# A nanobody on an LprI-family protein: reading the interface step by step

## The surface under the binder

The target is a lysozyme inhibitor LprI family protein from Colwellia, possibly one domain of it. The nanobody covers a largely helical surface with two characters. One side is acidic, with Glu68 and Glu69. The other is mostly nonpolar: Ile71, Trp75, Pro77 and Leu80, with Thr72 and Ala73 alongside and the basic Lys81 and Arg84 at the far end.

Target sequence: MINKRTISSVLIFTYQLLSAPVYAHDPLDACLEVEQTAKSQSLCLDNLKEVVERELQTWINTHILNLEEKITATWRPAALKLFRRSESDFVAFREHECRWQYFATPPEKSATLTYKRCYILITQNRIDQLSKTL

Starting nanobody: QVQLQESGGGLVQAGGSLRLSCAASGTTFRILSMGWYRQAPGKEREFVAAINPKGRTNYADSVKGRFTISRDNAKNTVYLQMNSLKPEDTAVYYCAVIVLDRGTGDIDEYWGQGTQVTVSS

Backbone model:
């Protein structure tokens, strides 16, 4: 492959399904797969949204404390100033990104689920970035 | 606005001691670091020592073992105890502070007017 689409045989897809790890590690997908109604999916995502927001705040606070500590060693507050601005810009970006998707959602789909899924995904990606730059 | 009040400079013979003080006053700020810089005639301003609210310190190599920085958090005051003074320590000593303004969220740096330290042979 030729990528898996070109092979298009059940062979490659079947192989990966048989040997694939359990994907319970992505709670976003779990909410959407396990819950059977839009209402129950939305409640599941509300809980997940709170969890990822707390984790995000923990990583932000850890970076801030680390950057504050470095000011005494370097006498240069610029990194902290830019980090605080970067987090403010991230919050604004996340809101706008998820709101345009909300308003672009077709009537036969849930705009609320679209927004919450977007919020969680973008926040998880930011947490991953912050965990790698500490 | 943060205001810095420095004191303790003067003339001293080599081998002597001086203690500098710097008090930060103002409203709605959190101190991130306080420290001392010095500038001798014809030279660039150079780092001497810094301390944060948790008591972590940093010193220039030229003053380690002779100078001690300390702080009084309740008074927002930093002290520089200068022992075993050398003629090379002659400079204007500036207090400096880096703060977070709680009202605006800005991070700003403030400097004192300087106090003269003269070490005679």
């Amino acid at each position: 492959m030729i990528n898996k689409r070109t092979i298009s045989s059940v062979l490659i897809f079947t192989y990966q399904l048989l040997s694939a790890p359990v994907y319970a590690h992505d709670p976003l997908d779990a909410c959407l797969e396990v819950e059977q109604t839009a209402k129950s999916q939305s409640l599941c995502l509300d809980n997940l949204k709170e969890v990822v927001e707390r984790e995000l705040q923990t990583w932000i606070n850890t970076h801030i404390l680390n950057l504050e500590e470095k000011i005494t060693a370097t006498w240069r507050p610029a990194a902290l100033k830019l980090f605080r601005r970067s987090e403010s810009d991230f919050v604004a970006f996340r809101e706008h990104e998820c709101r345009w998707q909300y308003f672009a959602t077709p009537p036969e789909k849930s705009a609320t689920l679209t927004y919450k899924r977007c919020y969680i995904l973008i926040t998880q990606n930011r947490i991953d970035q912050l965990s790698k730059t500490l | 606005q943060v205001q810095l009040q420095e004191s303790g400079g003067g003339l001293v013979q080599a081998g002597g001691s001086l203690r500098l003080s710097c008090a930060a006053s103002g409203t709605t700020f959190r101190i991130l670091s306080m420290g001392w810089y010095r500038q001798a005639p014809g030279k660039e301003r150079e780092f001497v020592a810094a301390i944060n609210p948790k008591g972590r310190t940093n010193y220039a190599d030229s003053v380690k073992g002779r100078f001690t920085i300390s702080r009084d958090n309740a008074k927002n005051t930093v002290y520089l105890q200068m022992n075993s003074l050398k003629p090379e320590d002659t400079a204007v000593y500036y207090c400096a502070v880096i703060v977070l303004d709680r009202g605006t969220g800005d991070i700003d740096e403030y400097w004192g007017q300087g106090t003269q330290v003269t070490v005679s042979s």

Structures and binding effects alike are computed here, not measured, and whether any design really binds is unknown. Numbering is sequential along each chain, not an antibody scheme. Each step edits the incumbent, the best design so far, and is judged against it.

## CDR2 and CDR1 over Glu69 and Thr72

Step 1. In CDR2, binder Arg56 packs against target Glu69 and forms a salt bridge with it. What follows from Arg56 to Ser, which removes the charge?

Result: the edit is predicted to leave binding about the same, and the incumbent stays. Ser56 hydrogen-bonds to Glu69, which may make up for much of the lost salt bridge.

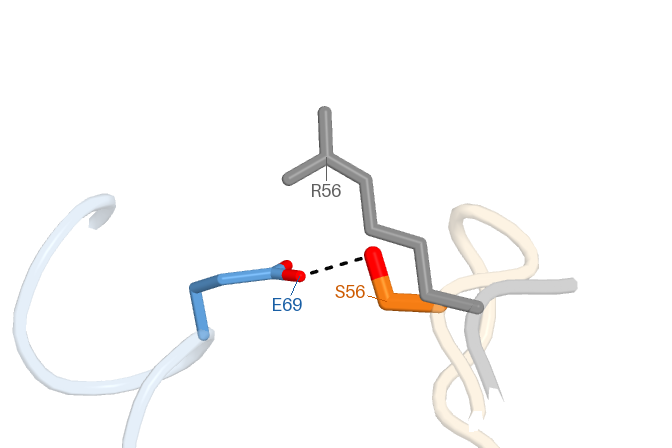
Arg56 to Ser beside target Glu69, with the old side chain gray, the new one orange and the target blue. Here and below, any dashes link polar atoms that lie close in one sampled model; the text counts only contacts that most of the models share.

Step 2. Binder Ser33, in CDR1, hydrogen-bonds to target Thr72 and packs on Thr72 and Trp75. How does the larger, still polar side chain of Ser33 to Asn fare here?

Result: it is predicted to impair binding, so the incumbent stays. The model settles on no reliable pose, so there are no new contacts to read; the bulkier polar group may sit poorly beside Trp75.

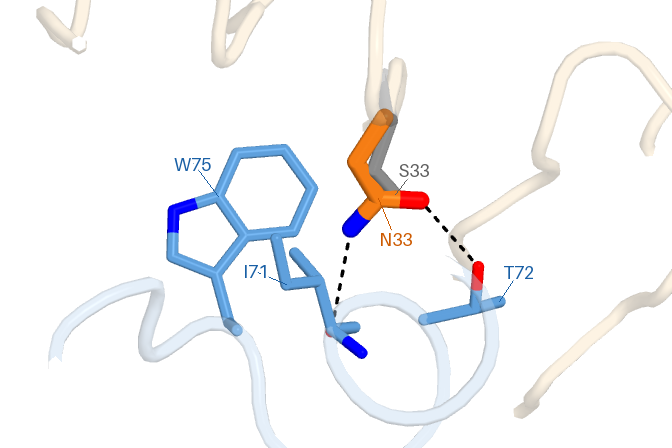
Ser33 to Asn near target Ile71, Thr72 and Trp75.

Step 3. Four edits arrive together: Ser33 to Ala, Pro53 to Arg, Leu100 to Val and Gly103 to Glu. Ser33 has the contacts just described, Leu100 in CDR3 only grazes target Arg84, and Pro53 and Gly103 have no lasting contact. What does the set do?

Result: the combination is computed to be unfavorable, and the incumbent is kept. Without a trustworthy pose, the loss cannot be assigned to any one edit, though Ala33 does give up the hydrogen bond to Thr72.

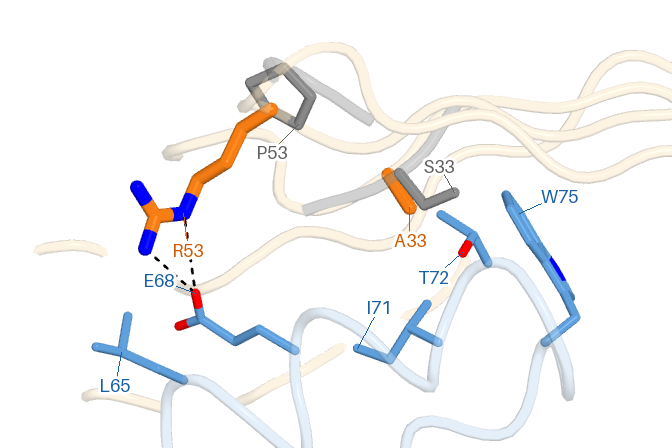
Ser33 to Ala and Pro53 to Arg, with target Leu65, Glu68, Ile71, Thr72 and Trp75.

## The acidic side: Glu68 and Glu69

Step 4. Binder Lys54, in CDR2, makes no lasting contact with the target. Does Lys54 to Arg, which keeps the positive charge, change anything?

Result: yes, it is predicted to improve binding, and Arg54 is carried forward in a new incumbent. Arg54 forms a salt bridge with target Glu69. Its larger charged group, with more ways to hydrogen-bond, probably engages the acid more readily than Lys does.

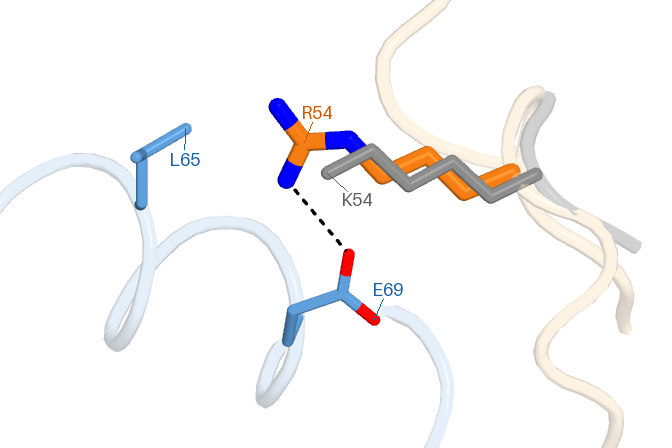
Lys54 to Arg near target Leu65 and Glu69.

Step 5. Binder Arg30, in CDR1, forms a salt bridge with target Glu68. Is Arg30 to Lys an equivalent swap?

Result: nearly so; binding is predicted to be about unchanged, and the incumbent stays. Lys30 keeps the salt bridge with Glu68, which suggests that positive charge is what matters most at this position.

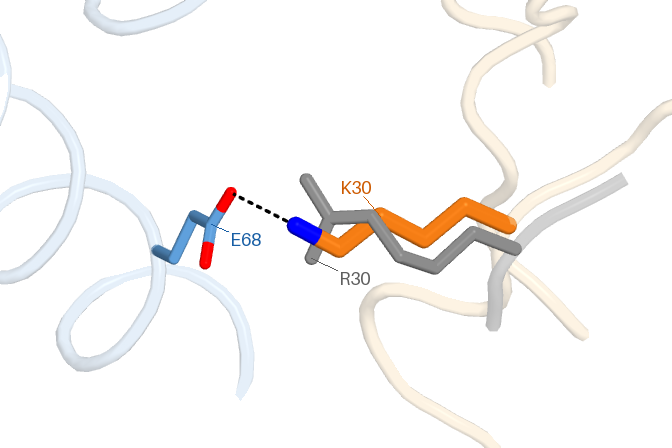
Arg30 to Lys beside target Glu68.

## CDR3 and its neighbors around Trp75

Step 6. Binder Ala96, in CDR3, packs on target Trp75, while Thr57 in CDR2 just grazes Thr72. What happens with Thr57 to Val and Ala96 to Asp together?

Result: the pair is predicted to diminish binding by a large margin, and the incumbent stays. The pose is not dependable. A charged Asp against the aromatic Trp75 is a plausible cause, but Val57 came with it and the two are not separated.

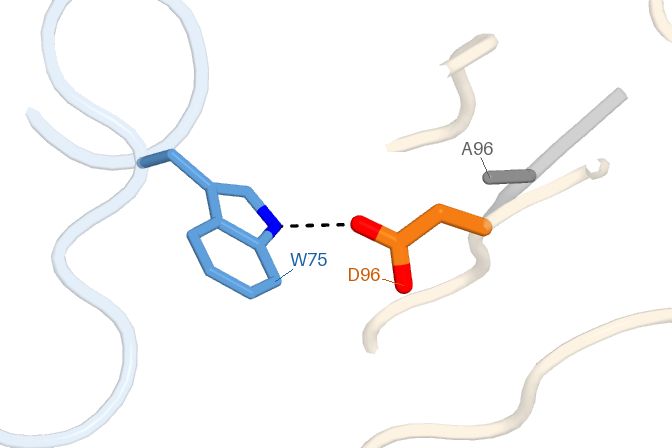
Ala96 to Asp beside target Trp75.

Step 7. Now Asn52 to Glu, Asn58 to Asp, Ile98 to Gly and Leu100 to Val are made at once. Asn52 hydrogen-bonds to target Glu69. Asn58 packs on Thr72 and Ala73 and hydrogen-bonds to the backbone of Ala73. Ile98 packs on Ile71, Trp75 and Pro77, and Leu100 grazes Arg84. What is the combined effect?

Result: it is computed to be strongly unfavorable, and the incumbent is retained. No pose is reliable enough to show new contacts. Glu52 would bring negative charge near Glu69, and Gly98 has no side chain to cover the nonpolar patch; either could contribute.

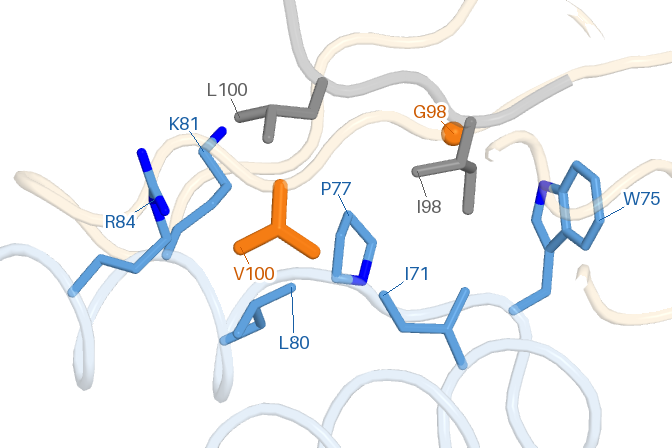
Ile98 to Gly and Leu100 to Val, laid onto the earlier design's pose, with target Ile71, Trp75, Pro77, Leu80, Lys81 and Arg84.

Step 8. Another set of four: Arg30 to Asn, Ala50 to Asp, Arg54 to Tyr and Ile107 to Glu. Arg30 and Arg54 form salt bridges with target Glu68 and Glu69, Ala50 packs on Trp75, and Ile107 packs on Pro77, Leu80 and Lys81. How does the interface respond?

Result: binding is predicted to be impaired severely, and the incumbent holds its place. The contacts cannot be read from so uncertain a pose. The set removes two positive charges facing acids and adds two negative ones, a likely source of trouble, though no single edit can be blamed.

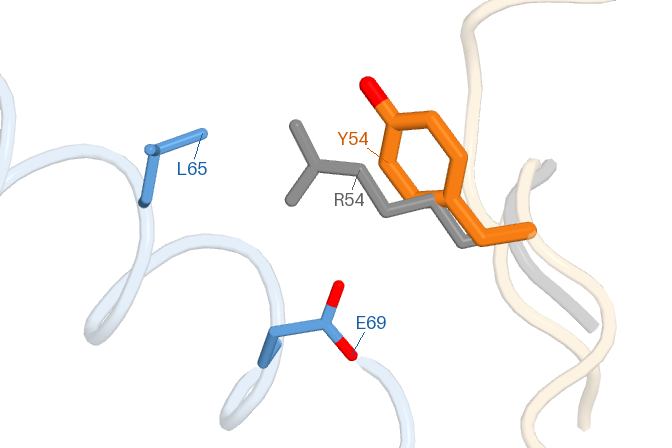
Arg54 to Tyr, laid onto the earlier design's pose, near target Leu65 and Glu69.

## Positions 33 and 52 around Thr72

Step 9. In the incumbent, Ser33 hydrogen-bonds to target Thr72 and packs on Trp75, and Val97 in CDR3 grazes Trp75. What do Ser33 to Val and Val97 to Gly do together?

Result: the pair is predicted to boost binding, so Val33 and Gly97 both join the incumbent. Val33 packs on Ile71, Thr72 and Trp75, while Gly97 still only grazes Trp75. Elsewhere, Asn52 gains a hydrogen bond to Thr72 and Ile98 loses its packing on Ile71. A nonpolar side chain plausibly suits this spot, but the two edits are not tested apart.

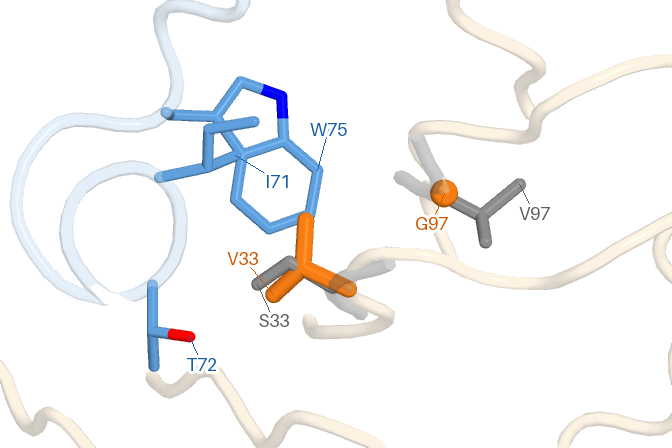
Ser33 to Val and Val97 to Gly near target Ile71, Thr72 and Trp75.

Step 10. Val33 now packs on target Ile71, Thr72 and Trp75. Can Val33 to Asp, similar in size but charged, take its place?

Result: the single edit is computed to be highly unfavorable, and the incumbent remains. The model offers no firm pose. Burying a negative charge against Ile71 and Trp75 is the likely cost.

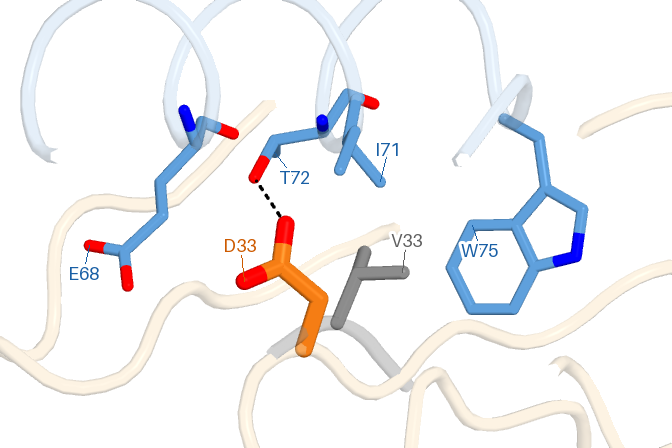
Val33 to Asp near target Glu68, Ile71, Thr72 and Trp75.

Step 11. Binder Asn52 hydrogen-bonds to target Glu69 and Thr72, and Ala96 packs on Trp75. What comes of Asn52 to Asp with Ala96 to Ser?

Result: together they are predicted to diminish binding greatly, leaving the incumbent as it is. Again the pose is unreliable. Asp52 would probably be repelled by Glu69, yet the share due to Ser96 is unknown.

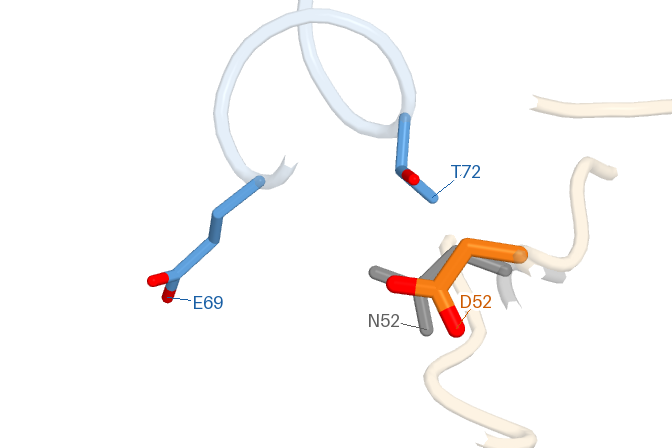
Asn52 to Asp near target Glu69 and Thr72.

## CDR3 over Pro77, Leu80 and Lys81

Step 12. Binder Ile107 packs on target Pro77, Leu80 and Lys81. What does trimming it slightly, Ile107 to Val, do?

Result: this is predicted to impair binding, and the incumbent stays. Val107 still packs on Pro77 and Lys81 but no longer on Leu80, in keeping with its smaller nonpolar surface.

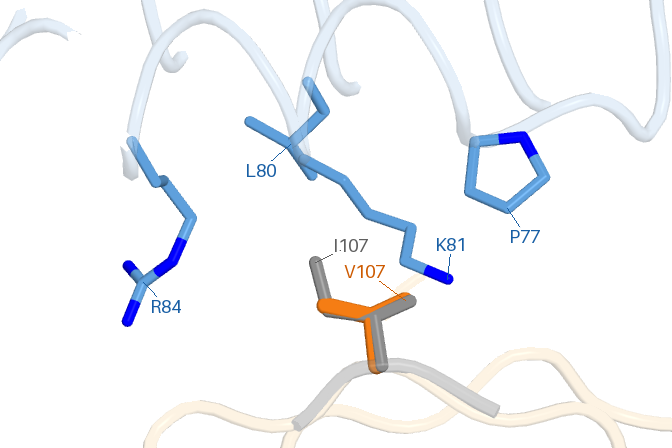
Ile107 to Val near target Pro77, Leu80, Lys81 and Arg84.

Step 13. Four edits are combined: Leu32 to Ile, Arg56 to Gly, Ile98 to Phe and Arg102 to Leu. Leu32 packs on target Glu68. Arg56 packs on Thr72 and forms a salt bridge with Glu69. Ile98 packs on Trp75 and Pro77, and Arg102 has no lasting contact. Where does this lead?

Result: the set is computed to be favorable, and all four edits enter the incumbent. Phe98 packs on Ile71 as well as Trp75 and Pro77; Ile32 keeps Glu68, Gly56 only grazes Glu69 and Thr72, and Leu102 stays without lasting contact. Some packing disappears: Val33 on Ile71, Asn58 on Thr72, Ile107 on Pro77. The larger aromatic Phe98 may help on this nonpolar patch, but nothing isolates it.

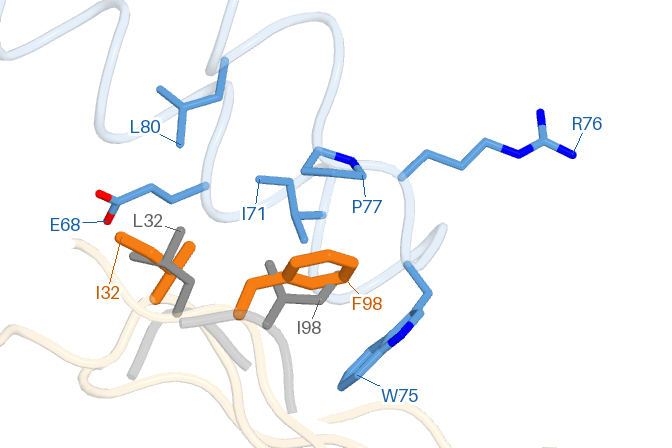
Ile98 to Phe and Leu32 to Ile, with target Glu68, Ile71, Trp75, Arg76, Pro77 and Leu80.

## The CDR2 and CDR3 contacts revisited

Step 14. In this incumbent, Arg54 packs on target Leu65 and Glu68 and forms salt bridges with Glu68 and Glu69. Would Arg54 to Lys serve as well?

Result: it is predicted to impair binding, so Arg54 stays. Lys54 merely grazes Leu65, and both salt bridges are gone. Val33 regains packing on Ile71, Asn58 on Thr72, and the backbone of Ile107 hydrogen-bonds to Lys81, but these gains seem not to compensate.

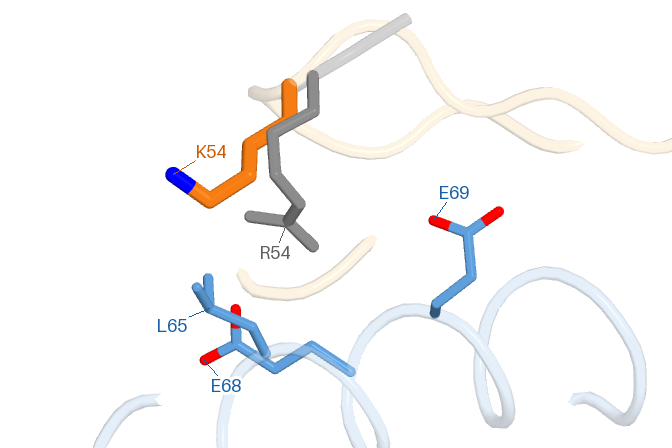
Arg54 to Lys near target Leu65, Glu68 and Glu69.

Step 15. Next come Asn52 to Gln, Phe98 to Ile, Gly105 to Gln and Ile107 to Val. Asn52 hydrogen-bonds to target Glu69 and Thr72, Phe98 packs on Ile71, Trp75 and Pro77, Gly105 grazes Arg84, and Ile107 packs on Leu80 and Lys81. What is the joint outcome?

Result: binding is predicted to drop sharply, and the incumbent is unchanged. There is no dependable pose. Val107 is computed to be unfavorable alone in an earlier incumbent, so lost nonpolar surface may contribute; the other shares remain open.

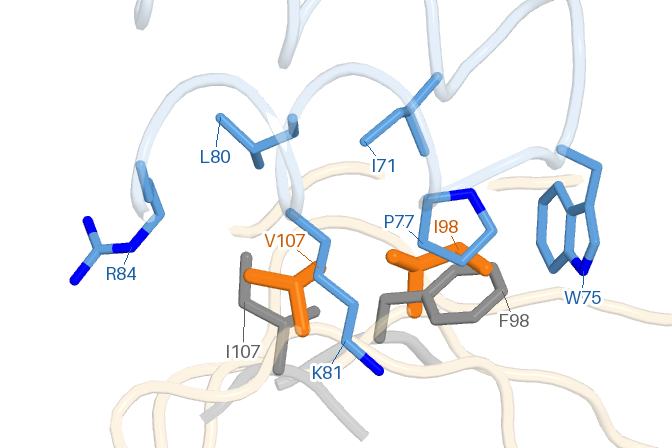
Phe98 to Ile and Ile107 to Val, with target Ile71, Trp75, Pro77, Leu80, Lys81 and Arg84.

Step 16. Consider Val33 to Gly, Arg54 to Lys, Gly56 to Trp and Phe98 to Trp. Val33 packs on target Thr72 and Trp75, Arg54 and Phe98 have the contacts given above, and Gly56 grazes Glu69 and Thr72. What does the model make of all four?

Result: the group is computed to be very unfavorable, and the incumbent survives. No contacts can be read with confidence. Lys54 alone is predicted to be worse, and the fall here is larger, so the other edits probably add to it in ways that cannot be divided.

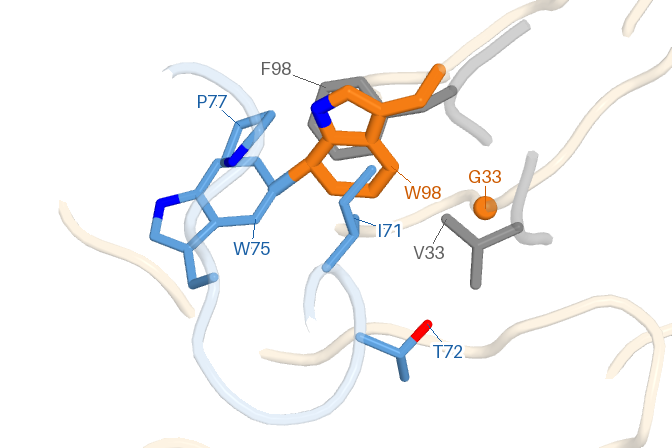
Phe98 to Trp and Val33 to Gly near target Ile71, Thr72, Trp75 and Pro77.

Step 17. Asn52 still hydrogen-bonds to target Glu69 and Thr72. Is the shorter polar side chain of Asn52 to Ser enough?

Result: the edit is predicted to diminish binding, and Asn52 is kept. Ser52 packs on and hydrogen-bonds to Glu69 but loses Thr72, perhaps because it is too short to serve both. Arg54 also loses its salt bridge with Glu68, and Asn58 its hydrogen bond to the backbone of Ala73. New packing appears from Val33 on Ile71, Ala50 on Thr72 and Pro53 on Glu68.

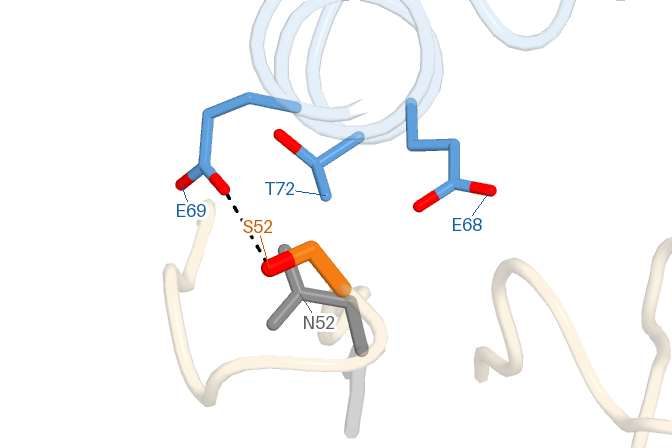
Asn52 to Ser near target Glu68, Glu69 and Thr72.

## The final interface

The last incumbent is the overall best. It carries Leu32 to Ile, Ser33 to Val, Lys54 to Arg, Arg56 to Gly, Val97 to Gly, Ile98 to Phe and Arg102 to Leu. Relative to the start, it is predicted to improve binding by a large margin, with moderate confidence in the modelled interface.

Final nanobody: QVQLQESGGGLVQAGGSLRLSCAASGTTFRIIVMGWYRQAPGKEREFVAAINPRGGTNYADSVKGRFTISRDNAKNTVYLQMNSLKPEDTAVYYCAGFVLDLGTGDIDEYWGQGTQVTVSS

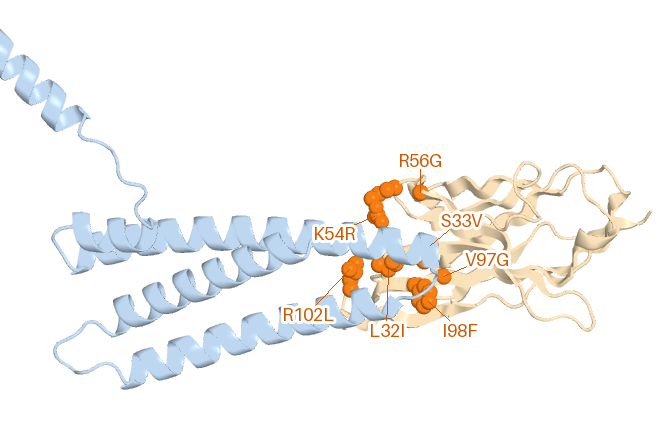
The whole final complex, target pale blue and binder pale orange, with side chains that differ from the start as orange spheres.

## What this target wants from a binder

The predictions favor positive charge facing Glu68 and Glu69. Position 54 wants Arg specifically, since Lys fares worse in both direct comparisons, while position 30 accepts Arg or Lys. Position 52 favors Asn, which reaches both Glu69 and Thr72; Ser is predicted to be weaker, and Asp, Glu and Gln appear only in losing combinations.

Around Trp75, position 33 favors a nonpolar side chain such as Val, and Asn and Asp each fare worse there when tested alone. Position 98 seems to want a large nonpolar side chain; Phe arrives in a favorable set, so its own share is unproven. Position 107 favors Ile over the smaller Val. Small Ala at 50 and 96 packs on Trp75, and the replacements tried there fail only in company. Position 56 looks tolerant: Ser changes little, and Gly comes with a favorable set.

What to avoid, on these predictions, is negative charge beside the glutamates or against the Trp75 patch, and trimming nonpolar side chains that cover it. The clearest single case is Asp33; most other acidic edits were tested only in groups, so that broader advice remains an inference.